Client: The target is the bacterial nucleoid-associated protein ENS75_19035: MQNMGNLIKKMQQDMEKMQKELGDSELVGEDPSKKVTCKVNGHKEVLEIKIDPSVMDPDDPSLLEDLVLFAVRDAMTKAEEHAQKKMGSITKGLPMPNIPGLKF

The starting antibody Fv is: VH: QVQLQQSGPRLVRPSQTLSLTCAISGDSITNKHGFWSWIRQSPSRGLEWLGRTSGFLEDFNDYAVSVKSRITVNPDTSRNQFTLQLNSVTPEDTALYYCARTTVRRSLPAFAFDYWGQGTLVTVSS VL: QSALTQPASVSGSPGQSITISCTGTSSDVGVLYYLSWYQQHPDKAPKVLLYEVTKRASGVSSRFSGSKSGNTASLTISGLQAEDQADYHCSSLLSGNTYVFGGGTKLTVL

Predicted structure:
């Protein structure tokens, strides 16, 4: 118990470093037709959306709306998986799975 | 109402090519929201997704890693159908084969297989 | 081995509620946003029950409900009826735009 404070400080430093590394990472999601891409970082911030003109149909605008939605969802899933993988590597073997002030 | 009607031989010899056809009615193979899959079912592996194509997008396919080297799925827009070709079959390819549709349209069961063919039991044996 | 694990069988009596689980067994399954459930009666093709974890397909009774917690999705069938006796499959879209199915669960109504 006497080194619990030092363990918490070390964990907080590792988590802060991981948070910065997540912000620097990039993940790309696609819709099922691969015509729309969404780039996000490890914090799920959207950085870029690219759309192939072939799916820009003024007579059926819901096609593009649905493709963008799916590309964004795919990007968010990839970012979540990436963050979970990073957190698992830091917390492996530790008795404290819940650290206040940190998020994924 | 969408219907998927399958056809093709039920007996295939080892090393030959398994070929099946799925005819579509009530929808178009060129539906910009639709993707067309083959799925098989066996007692040992359960349901197994094999691959998909699009009739709207040029040269569009995705295949399961387990069959990627042997599979081709093609649309046939003139006949409103799509096909499965599985090369170099073995008895392990004996299964009940289904075709199925997925869609990206939010008003429908998105990313789910909402319509299935009737199934074709294909036996691979000498 | 499937990346989605289901119990091989479950059973219940008429009027009871039962739950069928579907658990991602690897990090490749992710958060299961696009998990769907299918009912398959003997000698019939599967029929979609739920999609996107909780949404019911058209014509599906409200007795069927879905949920998830972590990497486990659940199908709950309330007020069991004899006609619910069937095989139940889960499926998920993976991040490589491919699909995986669970091994299936046989529901017996006693």

Consultant: All the structures and outcomes here are computed predictions, untested by experiment.

Client: Numbering each chain sequentially, with H: for heavy and L: for light, what is the expected binding outcome of H:arginine 52 to lysine?

Consultant: Probably unchanged binding. In CDR-H2, H:Arg52 hydrogen-bonds to the backbone of target Pro32, which lysine only grazes. L:Asn97 gains contact with that proline, perhaps compensating. The starting design remains the incumbent, our best so far.

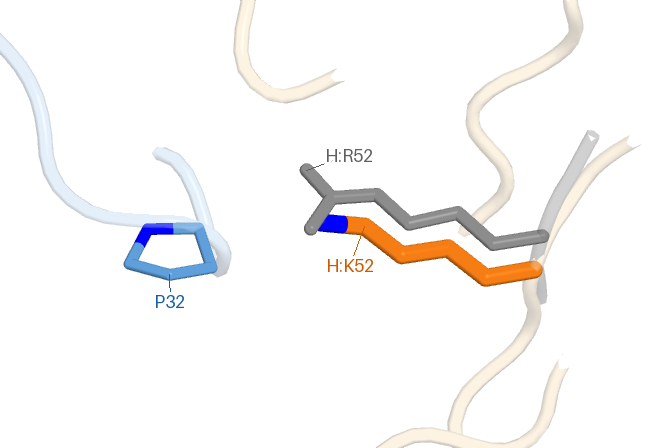
H:arginine 52 to lysine beside target Pro32, with the old side chain gray, the new one orange and the target blue. Each close-up shows one of several predicted models, with close polar atoms joined by dashes; some don't hold up in repeat predictions, and the text doesn't count them.

Client: Does pairing H:phenylalanine 60 to leucine with H:valine 104 to leucine favour binding or disfavour it?

Consultant: Neither, the predictions suggest. In CDR-H2, H:Leu60 keeps the ring's contact with target Ser33 but loses Pro32 and Lys34. In CDR-H3, H:Leu104 meets target Pro32 and Phe70 just as valine does. Neither edit is kept.

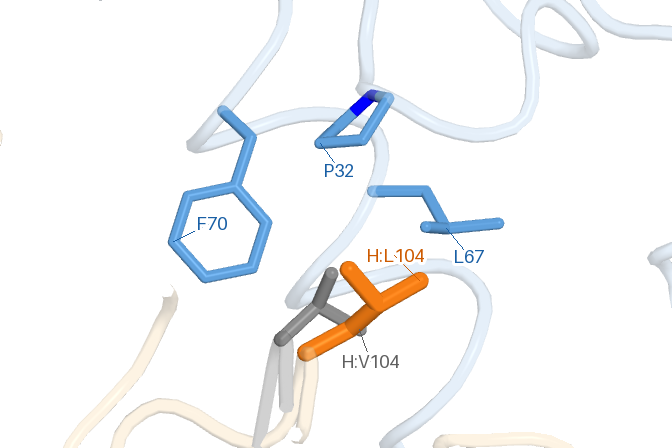
H:valine 104 to leucine, with target Pro32, Leu67 and Phe70.

Client: Does the H:valine 104 to threonine mutant bind more tightly than the incumbent?

Consultant: No, predicted binding is essentially unchanged. Threonine has valine's branched shape and still rests against target Pro32 and Phe70. Elsewhere, H:His33 and H:Arg105 lose their polar links to target Asp60, while H:His33 gains contact with Asp66. Valine stays.

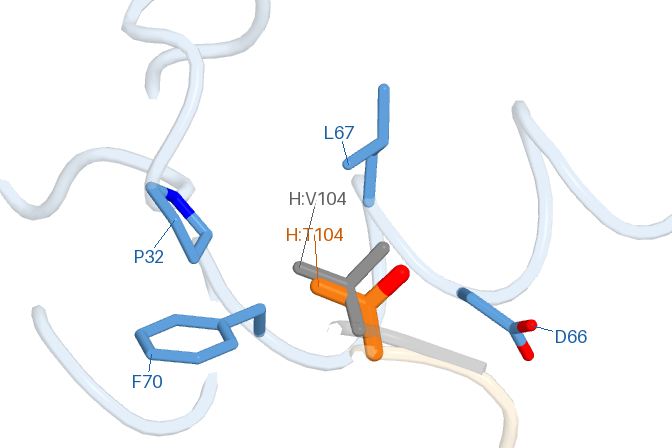
H:valine 104 to threonine, with target Pro32, Asp66, Leu67 and Phe70.

Client: Should I expect H:alanine 110 to phenylalanine to leave binding intact, or change it?

Consultant: Expect it to stay intact. This CDR-H3 alanine has no lasting contact, whereas the ring reaches target Asp66, and L:Asn97 meets Pro32. However, H:Val104 loses target Pro32 and L:Tyr34 loses Arg73, so gains and losses may cancel. The incumbent stands.

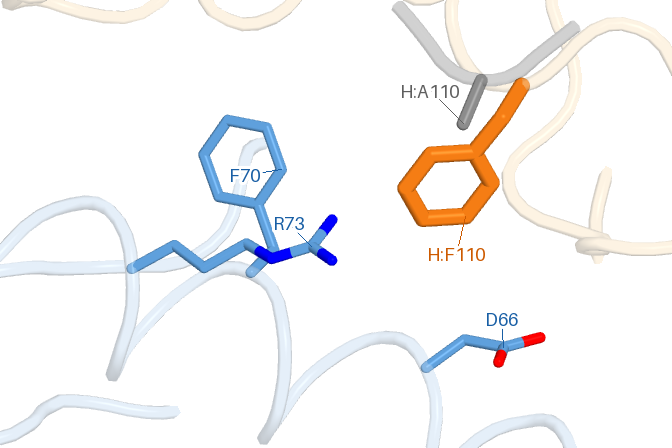
H:alanine 110 to phenylalanine, with target Asp66, Phe70 and Arg73.

Client: Suppose someone changes H:phenylalanine 56 to methionine. Is that an upgrade for binding?

Consultant: No, more of a wash in the predictions. The CDR-H2 ring only brushes target Ser54 and Val55, and methionine only brushes Ser33. Neither seems to contribute much, and phenylalanine stays.

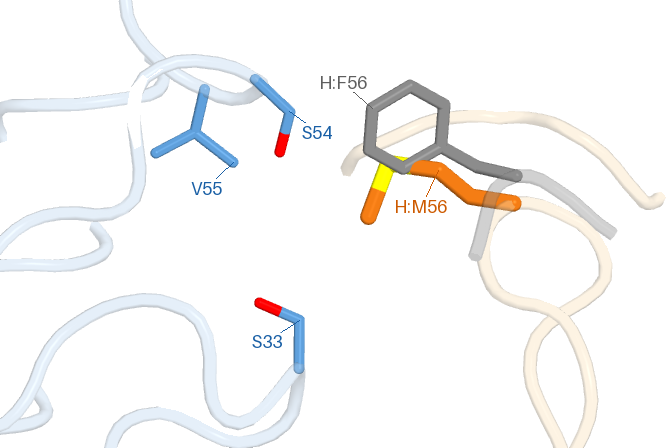
H:phenylalanine 56 to methionine, with target Ser33, Ser54 and Val55.

Client: Suppose L:valine 31 to glutamine is present. Does this become a poorer binder?

Consultant: No, it is predicted to be about as good as before. This CDR-L1 position skims a target helix, with valine near Thr77 and glutamine near Glu81. The added amide finds no steady hydrogen bond, and the edit is dropped.

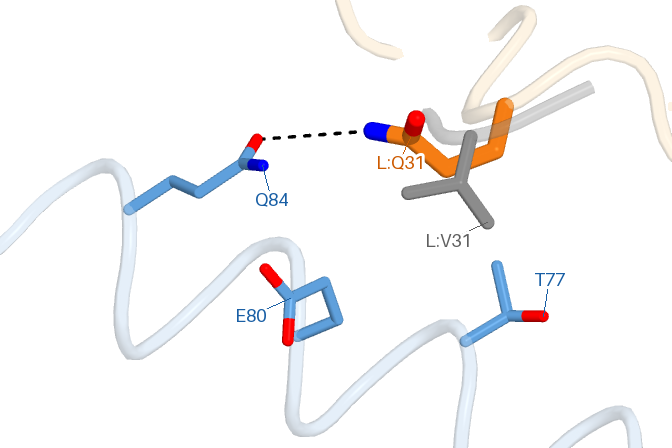
L:valine 31 to glutamine, with target Thr77, Glu80 and Gln84.

Client: What is the expected outcome of H:phenylalanine 35 to threonine?

Consultant: Probably diminished binding. In CDR-H1, H:Phe35 lies against target Pro32 and Ser33, and a small polar residue plausibly covers that loop less well. The mutant cannot be placed reliably on the target, so its contacts are uncertain. Phenylalanine stays.

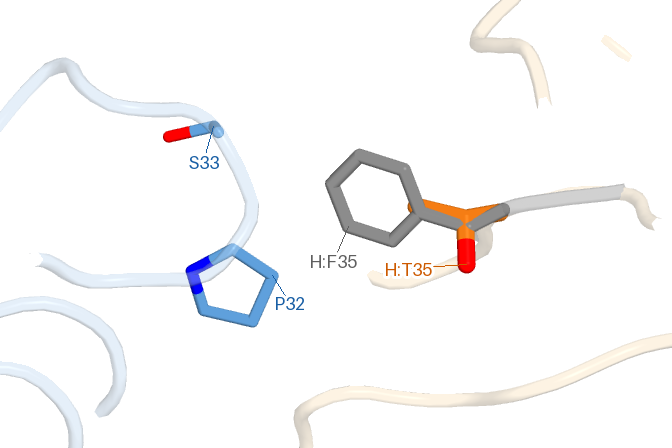
H:phenylalanine 35 to threonine, with target Pro32 and Ser33.

Client: Does H:phenylalanine 111 to leucine favour binding or disfavour it?

Consultant: It favours it, as modelled, and this mutant becomes the incumbent. Both CDR-H3 side chains touch target Pro32 and Phe70. Meanwhile H:His33 loses target Asp60 and Leu63, and L:Tyr34 loses Arg73, so the contacts don't explain the gain. The smaller leucine may simply fit more comfortably.

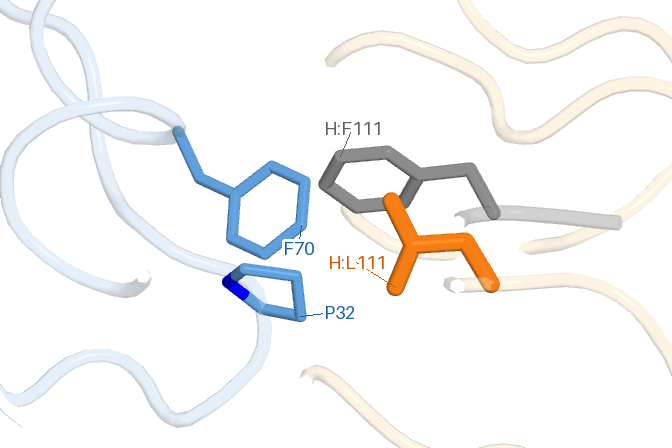
H:phenylalanine 111 to leucine, with target Pro32 and Phe70.

Client: Does the L:leucine 93 to tyrosine mutant bind more tightly than this new incumbent?

Consultant: Yes, it is predicted to, and the edit is carried forward. In CDR-L3, leucine makes no sustained contact, but tyrosine reaches target Pro32. Aromatic rings sit well against proline, which may account for the gain. Also, L:Ser95 hydrogen-bonds to target Asp74 and L:Val29 meets Glu81, although H:Arg106 now lies near the similarly charged Arg73.

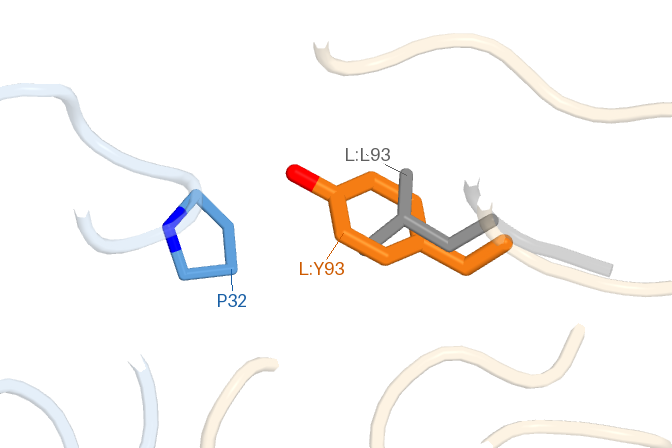
L:leucine 93 to tyrosine, with target Pro32.

Client: Should I expect H:valine 104 to glutamate to leave binding intact, or change it?

Consultant: Expect a change, much for the worse. In the incumbent, H:Val104 nestles among target Pro32, Leu67 and Phe70. Glutamate hydrogen-bonds to the Ser33 backbone, but loses Phe70 and approaches the target's negative Asp31. Repulsion and a charge in nonpolar surroundings probably outweigh that bond. Valine stays.

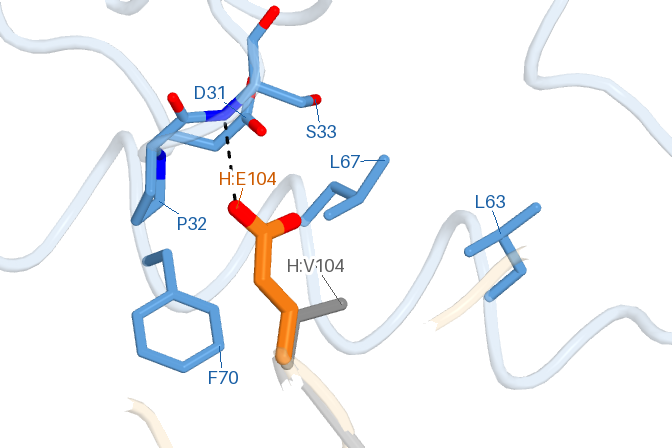
H:valine 104 to glutamate, with target Asp31, Pro32, Ser33, Leu63, Leu67 and Phe70.

Client: Suppose someone changes H:leucine 111 to tryptophan. Is that an upgrade?

Consultant: No, a large predicted downgrade. Tryptophan keeps target Pro32 and Phe70 and adds Leu67, while H:His33 regains Leu63. Yet H:Arg106 loses target Phe70, and L:Ser95 loses its bond to Asp74. Leucine beats both aromatics here, suggesting that extra bulk disturbs the surrounding fit. It is retained.

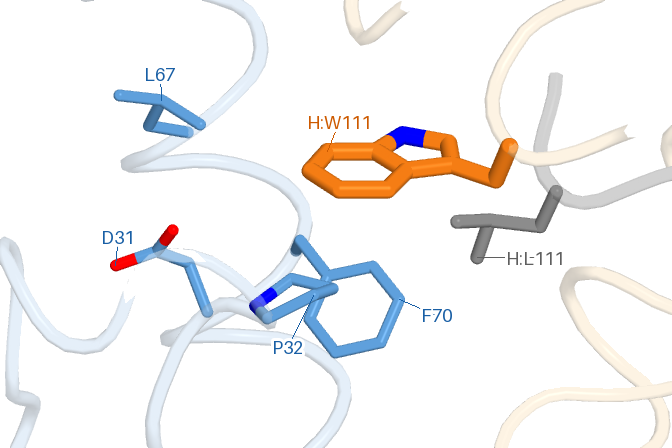
H:leucine 111 to tryptophan, with target Asp31, Pro32, Leu67 and Phe70.

Client: Suppose L:tyrosine 33 to glutamine is present. Is the binder poorer?

Consultant: No, it is predicted to be better, and becomes the incumbent. The CDR-L1 tyrosine hardly reaches target Thr77, whereas glutamine hydrogen-bonds to it. An amide seems a better partner for that hydroxyl, even though L:Asn97 loses a hydrogen bond to target Glu30.

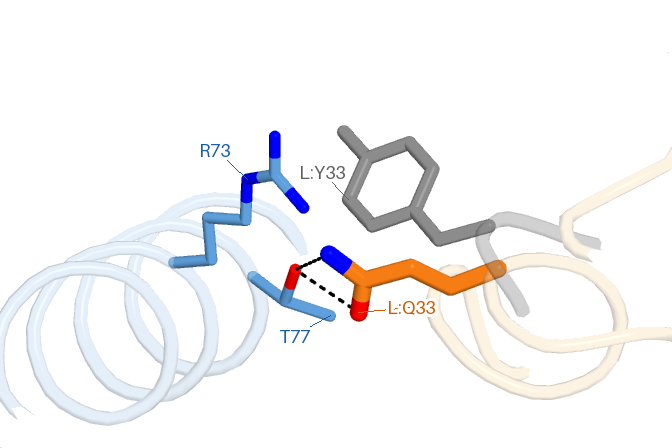
L:tyrosine 33 to glutamine, with target Arg73 and Thr77.

Client: What outcome is expected for H:phenylalanine 60 to glutamate?

Consultant: Probably unchanged binding. The ring leans on target Ser33 and Lys34, while glutamate only grazes Lys34 and forms no salt bridge. Other residues may compensate: H:Phe56 meets target Ser54, and L:Asn97 trades its Lys34 contact for a hydrogen bond to the Pro32 backbone. The incumbent stands.

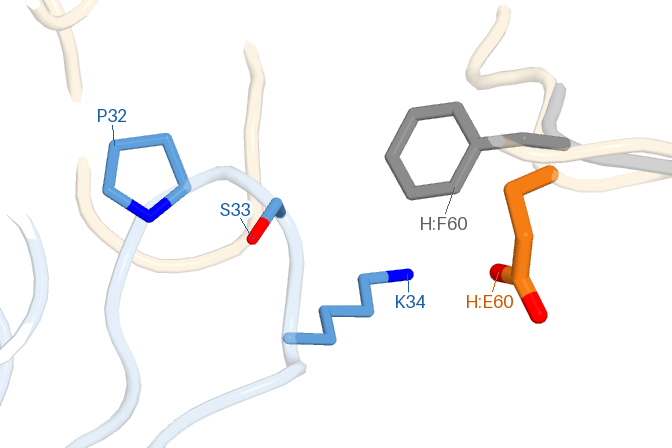
H:phenylalanine 60 to glutamate, with target Pro32, Ser33 and Lys34.

Client: Does L:tyrosine 93 to asparagine favour binding or disfavour it?

Consultant: It strongly disfavours it in the predictions. The short, polar asparagine gives up tyrosine's contact with target Pro32 and finds no replacement. The bond from L:Ser95 to target Asp74 also disappears, so the ring may help position CDR-L3. Tyrosine stays.

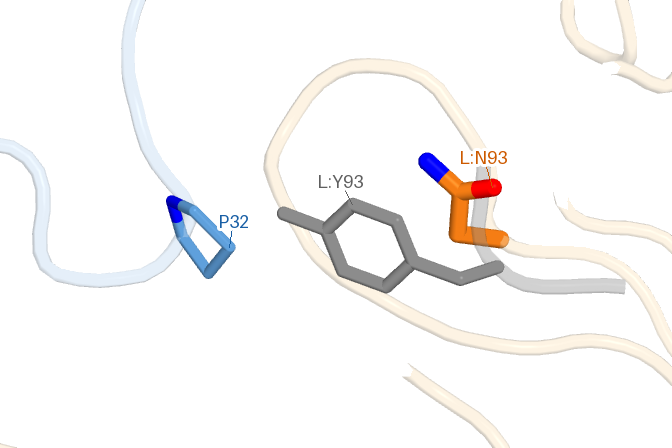
L:tyrosine 93 to asparagine, with target Pro32.

Client: Does the L:tyrosine 93 to phenylalanine mutant bind more tightly than the incumbent?

Consultant: No, computed binding is essentially unchanged. Phenylalanine preserves the contact with target Pro32, and L:Asn97 gains a hydrogen bond to that proline's backbone. Alongside leucine and asparagine, this suggests that the ring matters and the hydroxyl is dispensable. The incumbent keeps tyrosine.

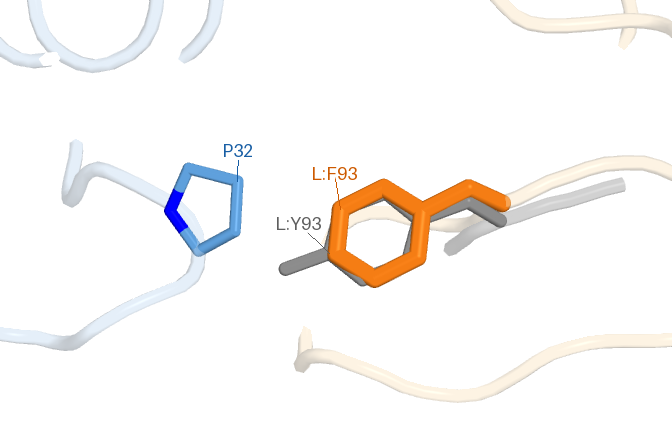
L:tyrosine 93 to phenylalanine, with target Pro32.

Client: Should I expect H:phenylalanine 35 to glutamate to leave binding intact, or change it?

Consultant: Expect a change for the worse. H:Phe35 now rests on target Ser33, while glutamate makes only glancing contact with Pro32 and Ser33. Since threonine also fares worse, losing the ring is a likelier shared cause than charge. The edit is dropped.

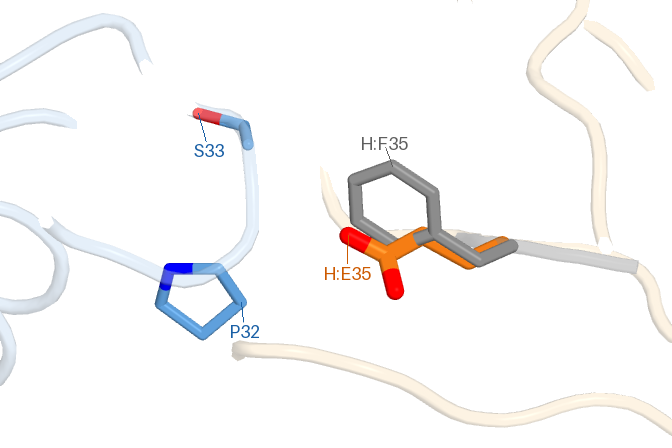
H:phenylalanine 35 to glutamate, with target Pro32 and Ser33.

Client: Suppose someone combines L:aspartate 28 to tyrosine with L:asparagine 97 to glycine. Is that an upgrade?

Consultant: Yes, a predicted upgrade, and both edits enter the incumbent. In CDR-L1, tyrosine removes a negative charge near target Glu81 and lies against Thr77. In CDR-L3, glycine gives up asparagine's contact with target Lys34, but the backbone of neighbouring L:Gly96 now hydrogen-bonds to that lysine, which also sits near the positive H:Arg52. Either edit, or both, could be responsible.

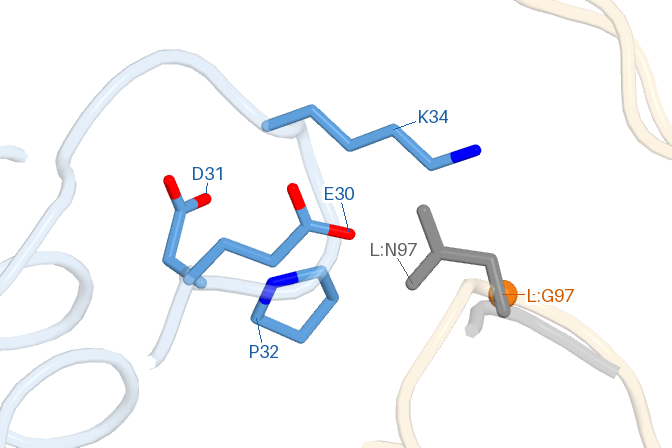
L:asparagine 97 to glycine, with target Glu30, Asp31, Pro32 and Lys34.

Client: Suppose H:valine 104 to threonine and L:tyrosine 28 to aspartate are both present. Does the binder become poorer?

Consultant: No, it is modelled as about equally good, so the incumbent stays. H:Thr104 keeps target Pro32 and Leu67 and adds Phe70. L:Asp28 leaves target Thr77 and sits against the like-charged Glu81, perhaps offset by a salt bridge to Lys85. Among other shifts, H:His33 regains target Asp60 and Leu63, while H:Arg106 loses its salt bridge to Asp66. This hints that L:Tyr28 is not essential, though the pairing leaves that uncertain.

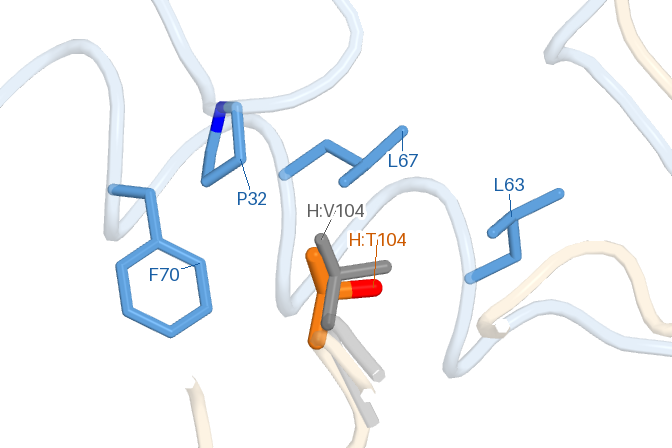
H:valine 104 to threonine, with target Pro32, Leu63, Leu67 and Phe70.

Client: Which design ranks best overall?

Consultant: The one carrying H:Leu111, L:Tyr28, L:Gln33, L:Tyr93 and L:Gly97. It is predicted to bind far better than the start, with a confidently modelled interface. Its sequence is: VH: QVQLQQSGPRLVRPSQTLSLTCAISGDSITNKHGFWSWIRQSPSRGLEWLGRTSGFLEDFNDYAVSVKSRITVNPDTSRNQFTLQLNSVTPEDTALYYCARTTVRRSLPALAFDYWGQGTLVTVSS VL: QSALTQPASVSGSPGQSITISCTGTSSYVGVLQYLSWYQQHPDKAPKVLLYEVTKRASGVSSRFSGSKSGNTASLTISGLQAEDQADYHCSSYLSGGTYVFGGGTKLTVL

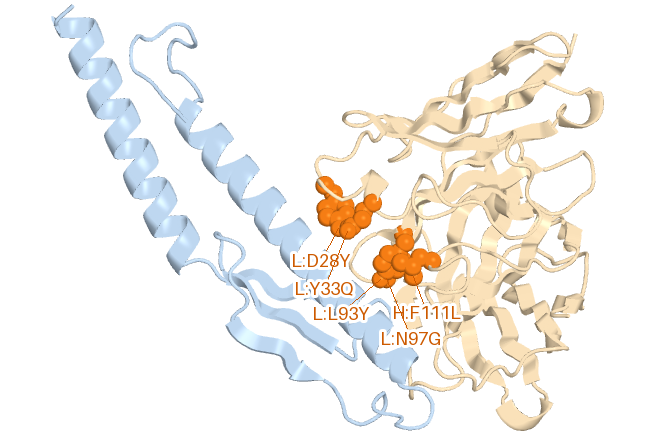
The whole final complex, with the target pale blue, the binder pale orange and side chains that differ from the start as orange spheres.

Client: What does this target want from a binder?

Consultant: The predictions favour well-fitted, mostly nonpolar cover over target Pro32, Leu67 and Phe70. That means leucine at H:111, a modest uncharged side chain such as valine or threonine at H:104, and tyrosine or phenylalanine at L:93. They also favour phenylalanine at H:35 against target Ser33 and glutamine at L:33 bonding to Thr77. L:Tyr28 and L:Gly97 are favoured as a pair.

Around this core, the modelled salt bridges join H:Lys32, H:Arg105 and H:Arg106 to target Asp57, Asp60 and Asp66 respectively, H:Asp62 to Lys34, and L:Glu52 to Arg73, though no mutant edits those binder residues. H:52, H:56, H:60, H:110 and L:31 tolerate the replacements tried.

The predictions argue against a negative charge at H:104, tryptophan's bulk at H:111, and trading the rings at H:35 or L:93 for smaller polar or charged side chains.